The target is the Retrotransposon Copia-like N-terminal domain-containing protein from Cuscuta campestris.

Target sequence: MDSDKTTDKSPSTTSSNSPHLAFTAISNVKLHVPIQLSFSQPNYKKWSRLFLLLVRRFNLHGFLSGSKIPSSADDDEWFQLDAVLQGWILSTVTDEVSDLVISSTSTASELWHMIHALFHDNKPARAMQLEHQFRTTVKGTMSMATYCQTLRNMADWLDDVDAPVSESQLVLQLLRGLPDDL

Starting minibinder sequence: GLLDAIILLAKLMRKYFKILEKLEAGESDLDDLSDDEREIMRIFKEKRPSIMAYYEELLAEIKAMQ

Here is the predicted structure of the unmutated complex.
Amino acid sequence: MDSDKTTDKSPSTTSSNSPHLAFTAISNVKLHVPIQLSFSQPNYKKWSRLFLLLVRRFNLHGFLSGSKIPSSADDDEWFQLDAVLQGWILSTVTDEVSDLVISSTSTASELWHMIHALFHDNKPARAMQLEHQFRTTVKGTMSMATYCQTLRNMADWLDDVDAPVSESQLVLQLLRGLPDDL
Amino acid sequence: GLLDAIILLAKLMRKYFKILEKLEAGESDLDDLSDDEREIMRIFKEKRPSIMAYYEELLAEIKAMQ
């Protein structure tokens, strides 16, 4: 039976860095996910896609799915990577979203699934809120370009919550929100 | 931005003139139009000068960028 003691000591003692690349990228999450997940401008489909690309780039998808569990209570790297992921999630959502999830979750997987549930289990209520916002949007002092972009963004958000706006409804709201000629 | 605004206004104008074509061709009357179509007709006629002014301003901005 060979003792592996002399073969196991060498490679890691010459490195000054942690073994996982995610530790070197903590401060740069906004470069990969340059948007914030919000209730007022619902963008879950875009946010989740960008976030999943980041997670796959660092090979951390198992931490989100829950398939990667710690090998023991002493698995420090697991808990450190989990904390990095939680920080990435919380730094890319608005304070309103983070306030709803931060106290009831302890892992990145729990946080991820809670956010998914917030944006999917409440789709009818979010659709009603967004339809109200859409119906009450007016040009006011906005430029025409900004006004039209605002309506386009709301139409995309309504599609995200399975309440898509028809072309007729979109152009009708455009008309309703223009100032009176008198 | 700017291109999105021009496209949306063009869709609005196309929708309006398509409704007019239905009415003038005798294929429909006002009672045959949907609620949305009737409202589009009513509001577009009311706000037409402003809509045309916005459209011309946006086109001028696009041409100035070329």

Every structure and effect on binding described here comes from computation, not experiment.

## Candidate 1: K47R

Would the K47R variant bind the target more weakly than the starting design, the first baseline, or more strongly?

More weakly, the prediction says. K47, in the binder's second helix, hydrogen bonds to the backbone of target L175 and L178 and rests against L178. Arginine keeps the charge, but the variant cannot be placed reliably. Its broader tip may fit this stretch of backbone less well.

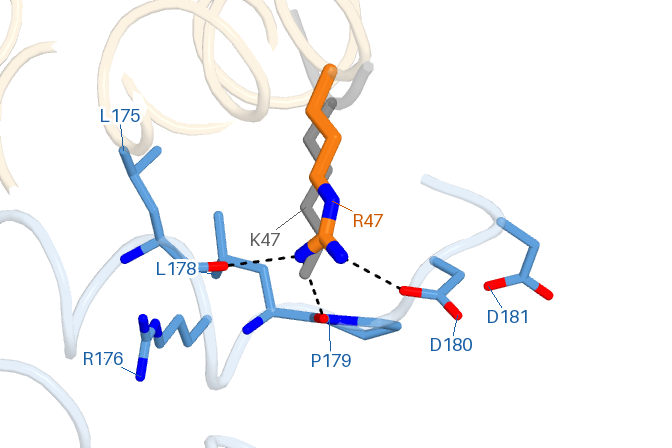
K47R near target L175, L178 and D180, with the old side chain gray, the new one orange and target residues blue. Here and below, any dashes link polar atoms that lie close in one sampled model; the text counts only contacts that most of the models share.

## Candidate 2: R48N

Is R48N positive, negative or null for affinity?

Strongly negative, as modelled. R48, in the second helix, makes no lasting contact with the target, so contacts do not explain why the variant lacks a dependable pose. Asparagine is a poor helix former and might unsettle the segment carrying binder K47.

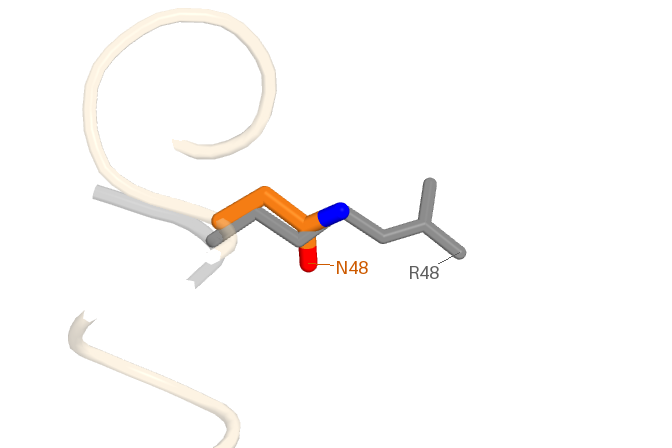
R48N, with no target residue close enough to be drawn.

## Candidate 3: L12F

Is the L12F variant a gain, a loss or neutral for binding?

A large predicted loss. L12, in the first helix, lies against target V171 and L175. With phenylalanine, no convincing complex emerges. Both side chains are hydrophobic, so the likely difficulty is the size and rigid shape of the ring.

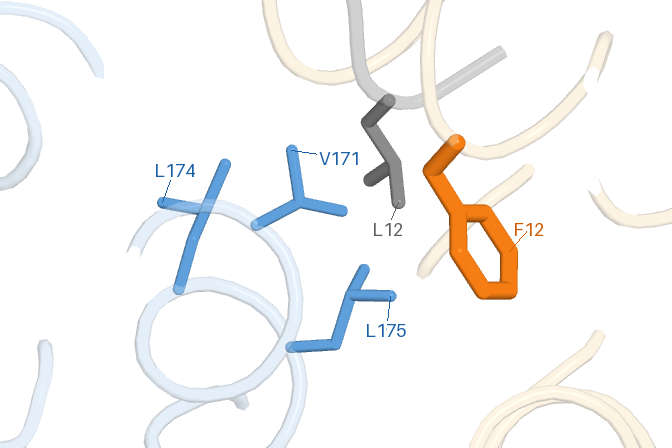
L12F beside target V171, L174 and L175.

## Candidate 4: A5W

What does A5W do to the interaction with the target?

It is expected to loosen it. The small methyl group of A5, in the first helix, sits against target A145 and C148. Tryptophan leaves the binder's placement uncertain, perhaps because its double ring prevents the helices from approaching so closely.

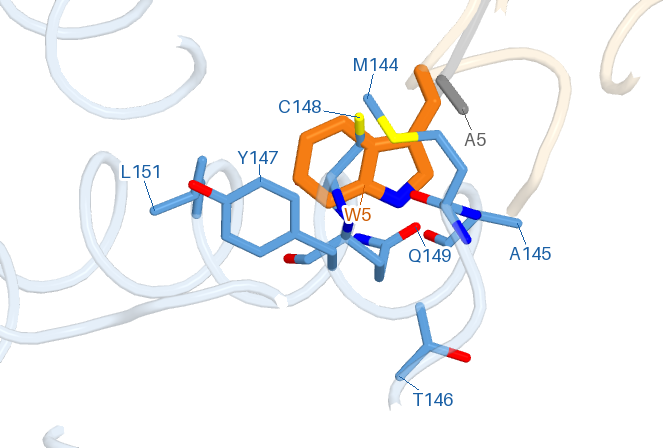
A5W laid onto the earlier design's pose, near target A145, C148 and Q149.

## Candidate 5: L12Y

What verdict would you give L12Y for binding the target?

Very unfavourable; predicted binding drops sharply. The leucine touching target V171 and L175 again becomes an aromatic residue, and again no reliable arrangement is found. Since phenylalanine also fares badly, the ring is a likelier cause than tyrosine's hydroxyl.

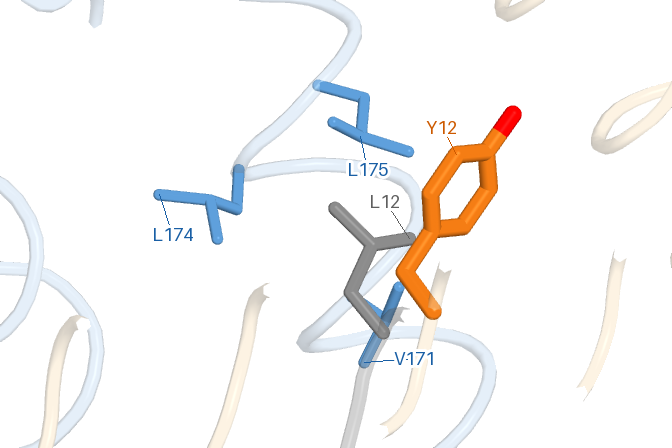
L12Y beside target V171, L174 and L175.

## Candidate 6: I6A

Would the I6A variant bind more weakly than the baseline, or more strongly?

More strongly, by prediction, and I6A enters the baseline. Neither residue at this first-helix position touches the target steadily. Elsewhere, binder L58 gains contact with target M144, while binder G1 loses its backbone hydrogen bond to target Q149, and binder L9 and K11 stop packing against target M144 and E167, respectively. Alanine may let the helices settle differently, though the contacts give no direct explanation.

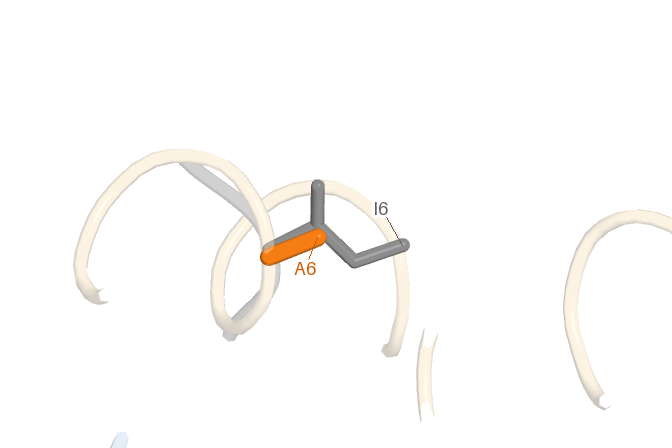
I6A, with no target residue near enough to show.

## Candidate 7: L8E

How would you rate L8E for affinity: positive, negative or null?

The computed effect is strongly negative. L8, in the first helix, nestles among target C148, L170 and L174. The glutamate variant has no trustworthy pose, probably because burying a charge in this nonpolar patch is costly.

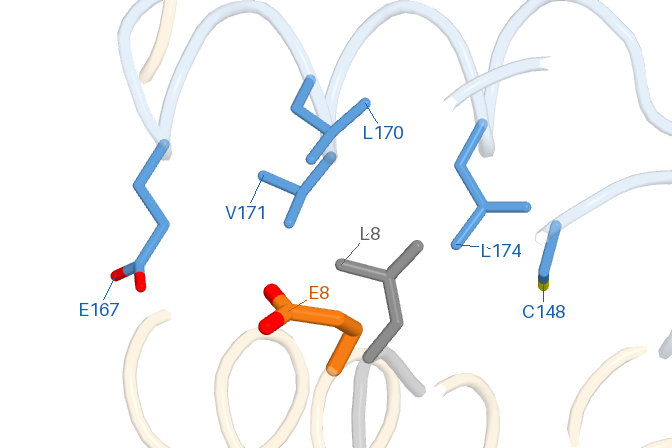
L8E laid onto the earlier design's pose, near target C148, L170 and L174.

## Candidate 8: K47M

Would you label K47M a gain, a loss or neutral for binding?

A loss, predicted to be large. Methionine resembles lysine's long stem but cannot donate its hydrogen bonds to the backbone of target L175 and L178. The complex becomes uncertain, suggesting that length alone is not enough here.

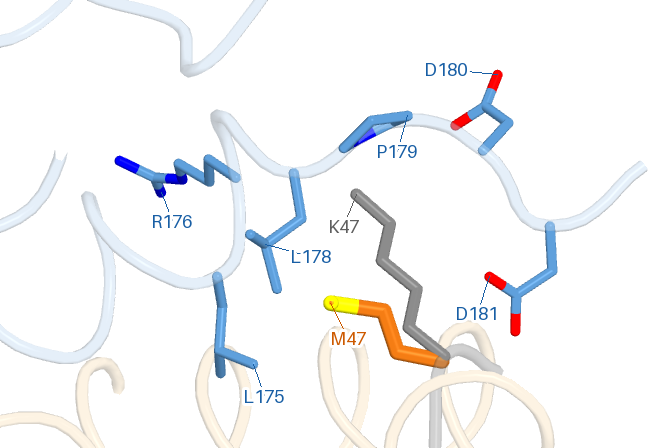
K47M laid onto the earlier design's pose, near target L175, L178 and D180.

## Candidate 9: E39Y

How does E39Y affect the interaction with the target?

It loosens the modelled interaction greatly. E39, in the second helix, leans on target L172, and the tyrosine variant finds no well-defined position. The ring may be too bulky, or losing a negative charge near target R176 may matter.

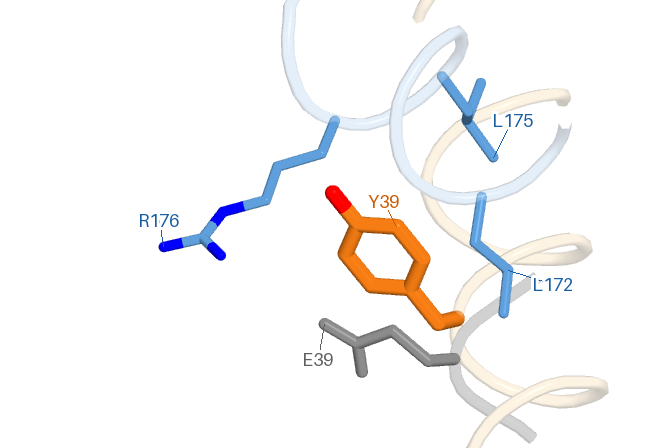
E39Y beside target L172, L175 and R176.

## Candidate 10: K47D

What is your verdict on K47D for binding?

Unfavourable; expected binding falls steeply. Aspartate cannot replace lysine's hydrogen bonds to the backbone of target L175 and L178, and no credible pose results. It is short, and its negative charge may also be repelled by target D180 and D181.

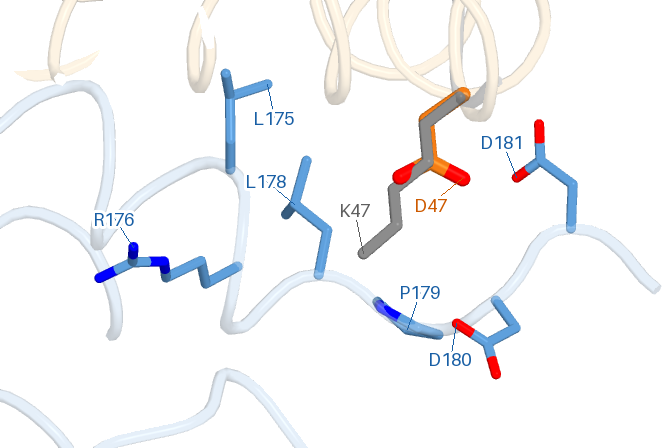
K47D laid onto the earlier design's pose, near target L175, L178, D180 and D181.

## Candidate 11: Y54F

Would Y54F make binding weaker or stronger than the baseline's?

Much weaker, according to the prediction. Y54, in the second helix, contacts target K139, M144 and L178, while phenylalanine keeps only the last two. Among other changes, binder L8 trades target C148 and L174 for E167 and V171. The hydroxyl may help hold the ring toward K139, with consequences for how the whole binder sits.

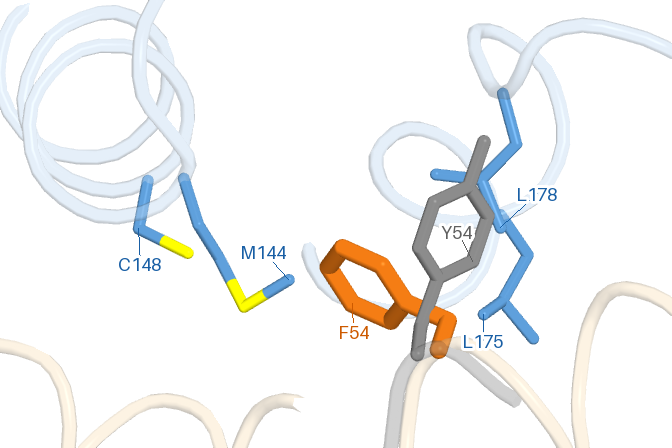
Y54F with the old binder laid onto the new pose, near target M144, C148, L175 and L178.

## Candidate 12: I51R

Does I51R rate as positive, negative or null for affinity?

Strongly negative, as computed. I51, in the second helix, meets target L175 and L178. Arginine brings a long, charged side chain to these leucines, a mismatch that plausibly explains why the binder can no longer be placed with confidence.

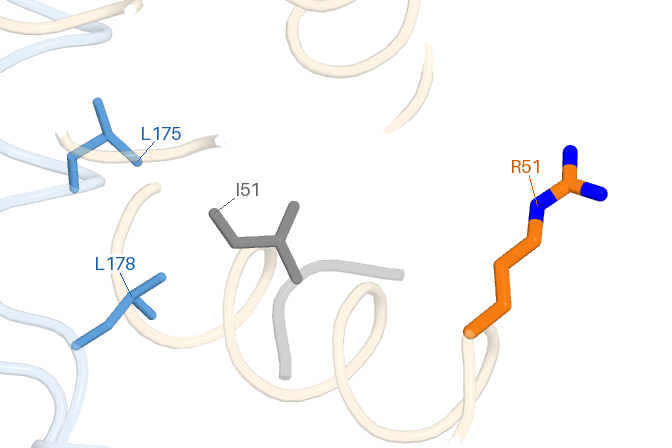
I51R laid onto the earlier design's pose, beside target L175 and L178.

## Candidate 13: I43L

Does I43L count as a gain, a loss or neutral for binding?

A predicted gain, making I6A/I43L the baseline. I43, in the second helix, touches target L175; leucine keeps that contact and reaches R176 too. Binder E39 gains a salt bridge with target R176, and binder L9 and K11 regain their earlier packing, although binder K15 and I51 lose contact with target S168 and L175, respectively. Branching farther from the backbone seems to suit this surface.

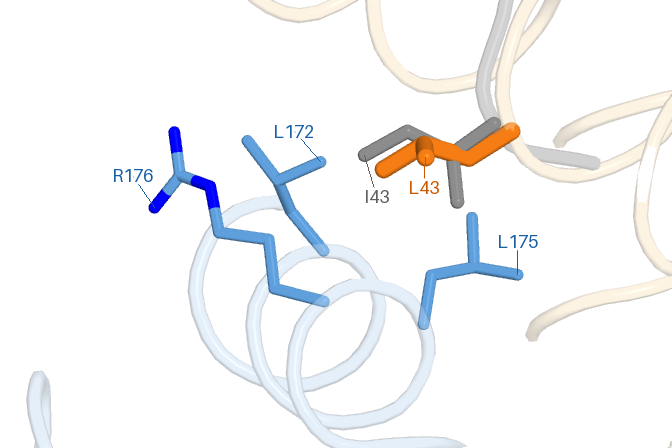
I43L beside target L172, L175 and R176.

## Candidate 14: L20V

What does L20V do to the interaction?

Nothing notable; the modelled interaction holds. Neither leucine nor valine at this first-helix position makes steady contact with the target, which fits the flat result. The baseline keeps L20.

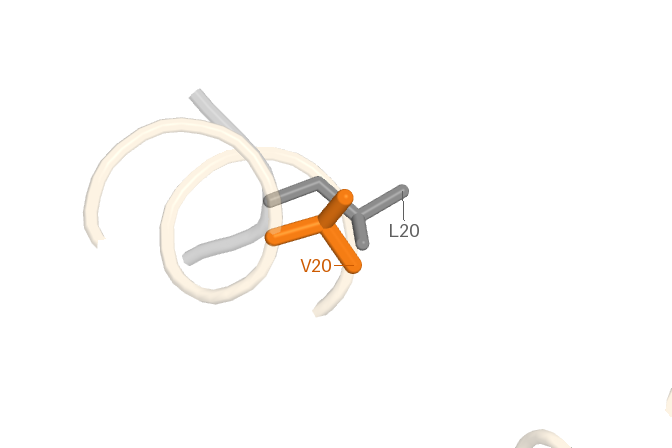
L20V, with no target residue close enough to appear.

## Candidate 15: I40W

How would you judge I40W for binding the target?

Very unfavourable; computed binding is far lower. Tryptophan retains the contacts that I40, in the second helix, makes with target L172 and L175. On the first helix, however, binder L8 leaves target L170 and L174 and meets R152, while binder A5 replaces L9 against target M144. The larger side chain may lever that helix away from its hydrophobic patch.

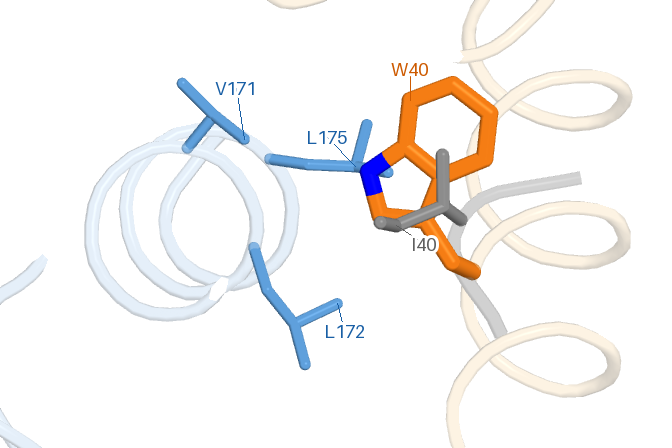
I40W beside target V171, L172 and L175.

## Candidate 16: F44L

Would the F44L variant bind more weakly or more strongly than the baseline?

More strongly, as predicted, so the baseline becomes I6A/I43L/F44L. F44, in the second helix, only grazes target L175, whereas leucine settles against it. The binder also shifts: its A5 moves from target A145 and C148 to Q149, its L2 meets target A145 and Q149, and its L8 leaves target C148. Removing the rigid ring may allow a better overall fit.

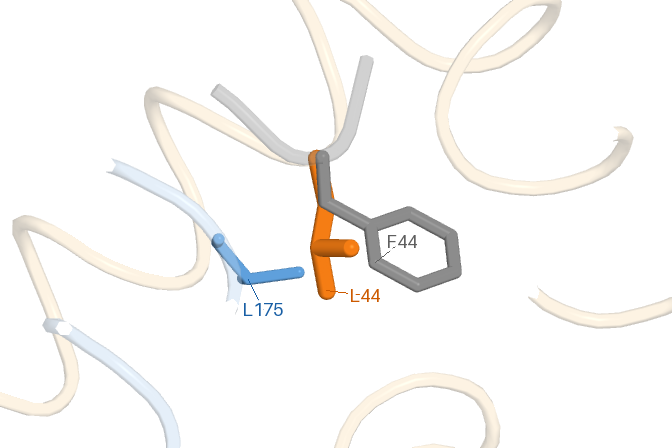
F44L beside target L175.

## Candidate 17: L58E

Would you rate L58E positive, negative or null for affinity?

Negative, by a wide predicted margin. L58, in the second helix, covers target M144, A145 and C148. Glutamate keeps only M144, adding a hydrogen bond to its backbone, and binder Y16 gains a hydrogen bond to target E167. These new bonds apparently cannot repay the lost nonpolar packing and the cost of placing a charge there.

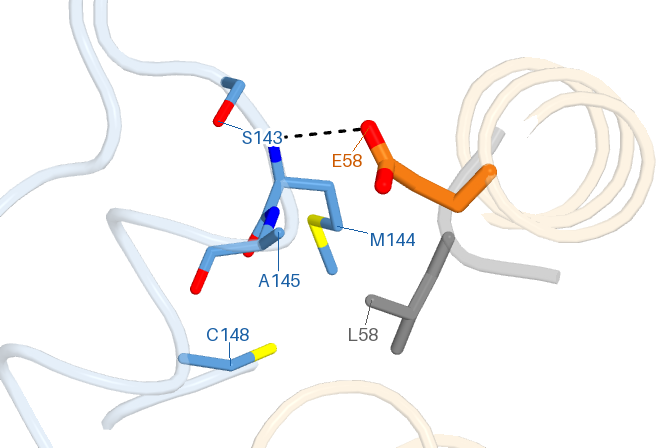
L58E beside target S143, M144, A145 and C148.

## Candidate 18: K47P

Is K47P a gain, a loss or neutral with respect to binding?

A large loss is expected. In the shifted baseline, binder K47 forms a salt bridge with target D180. Proline removes that charge and tends to break helices; either effect could explain why no dependable complex emerges.

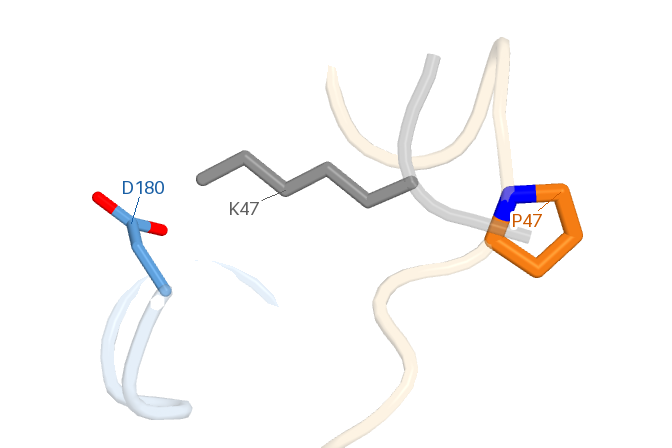
K47P laid onto the earlier design's pose, beside target D180.

## What the target wants from a binder

The best design carries I6A/I43L/F44L. It ranks far above the start in predicted binding, and its interface is modelled with confidence.

Final sequence: GLLDAAILLAKLMRKYFKILEKLEAGESDLDDLSDDEREIMRLLKEKRPSIMAYYEELLAEIKAMQ

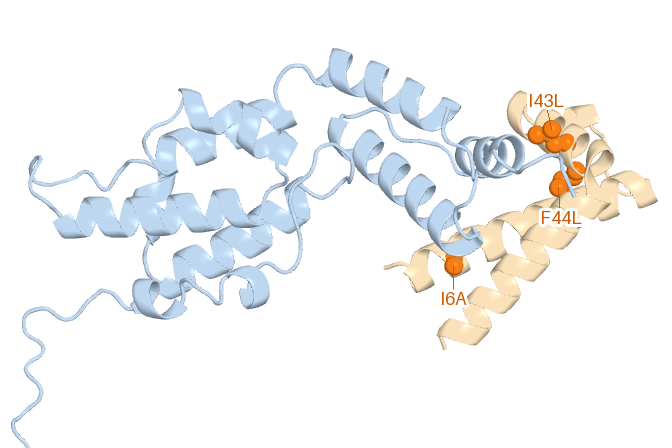
The final complex, with the target pale blue, the binder pale orange and side chains that differ from the start as orange spheres.

The predictions favor medium-sized aliphatic side chains over the target's hydrophobic surface. In the final pose, binder L9, L12 and M13 together cover target C148, L170, V171 and L174. Binder I40 meets target V171 and L172, binder L44 and I51 share target L175, and binder L58 covers target M144, A145 and C148. Alanine is preferred to isoleucine at binder position 6, which ends up against target A145. Leucine is preferred at 43, although its direct contacts do not persist after the shift.

Around this core, the predictions favor keeping particular polar residues on the binder. Lysine at 47, finally paired with target D180, outperforms arginine, methionine, aspartate and proline. Tyrosine at 54, reaching target K139, M144 and the loop from L178 to L182, does far better than phenylalanine. Binder E39 and R48 are also worth retaining, though each is compared with only one alternative.

The substitutions to avoid, on these predictions, are bulky rings at binder positions 5, 12, 39 and 40, charges in place of the hydrophobic residues at 8, 51 and 58, and poor helix formers at 47 and 48.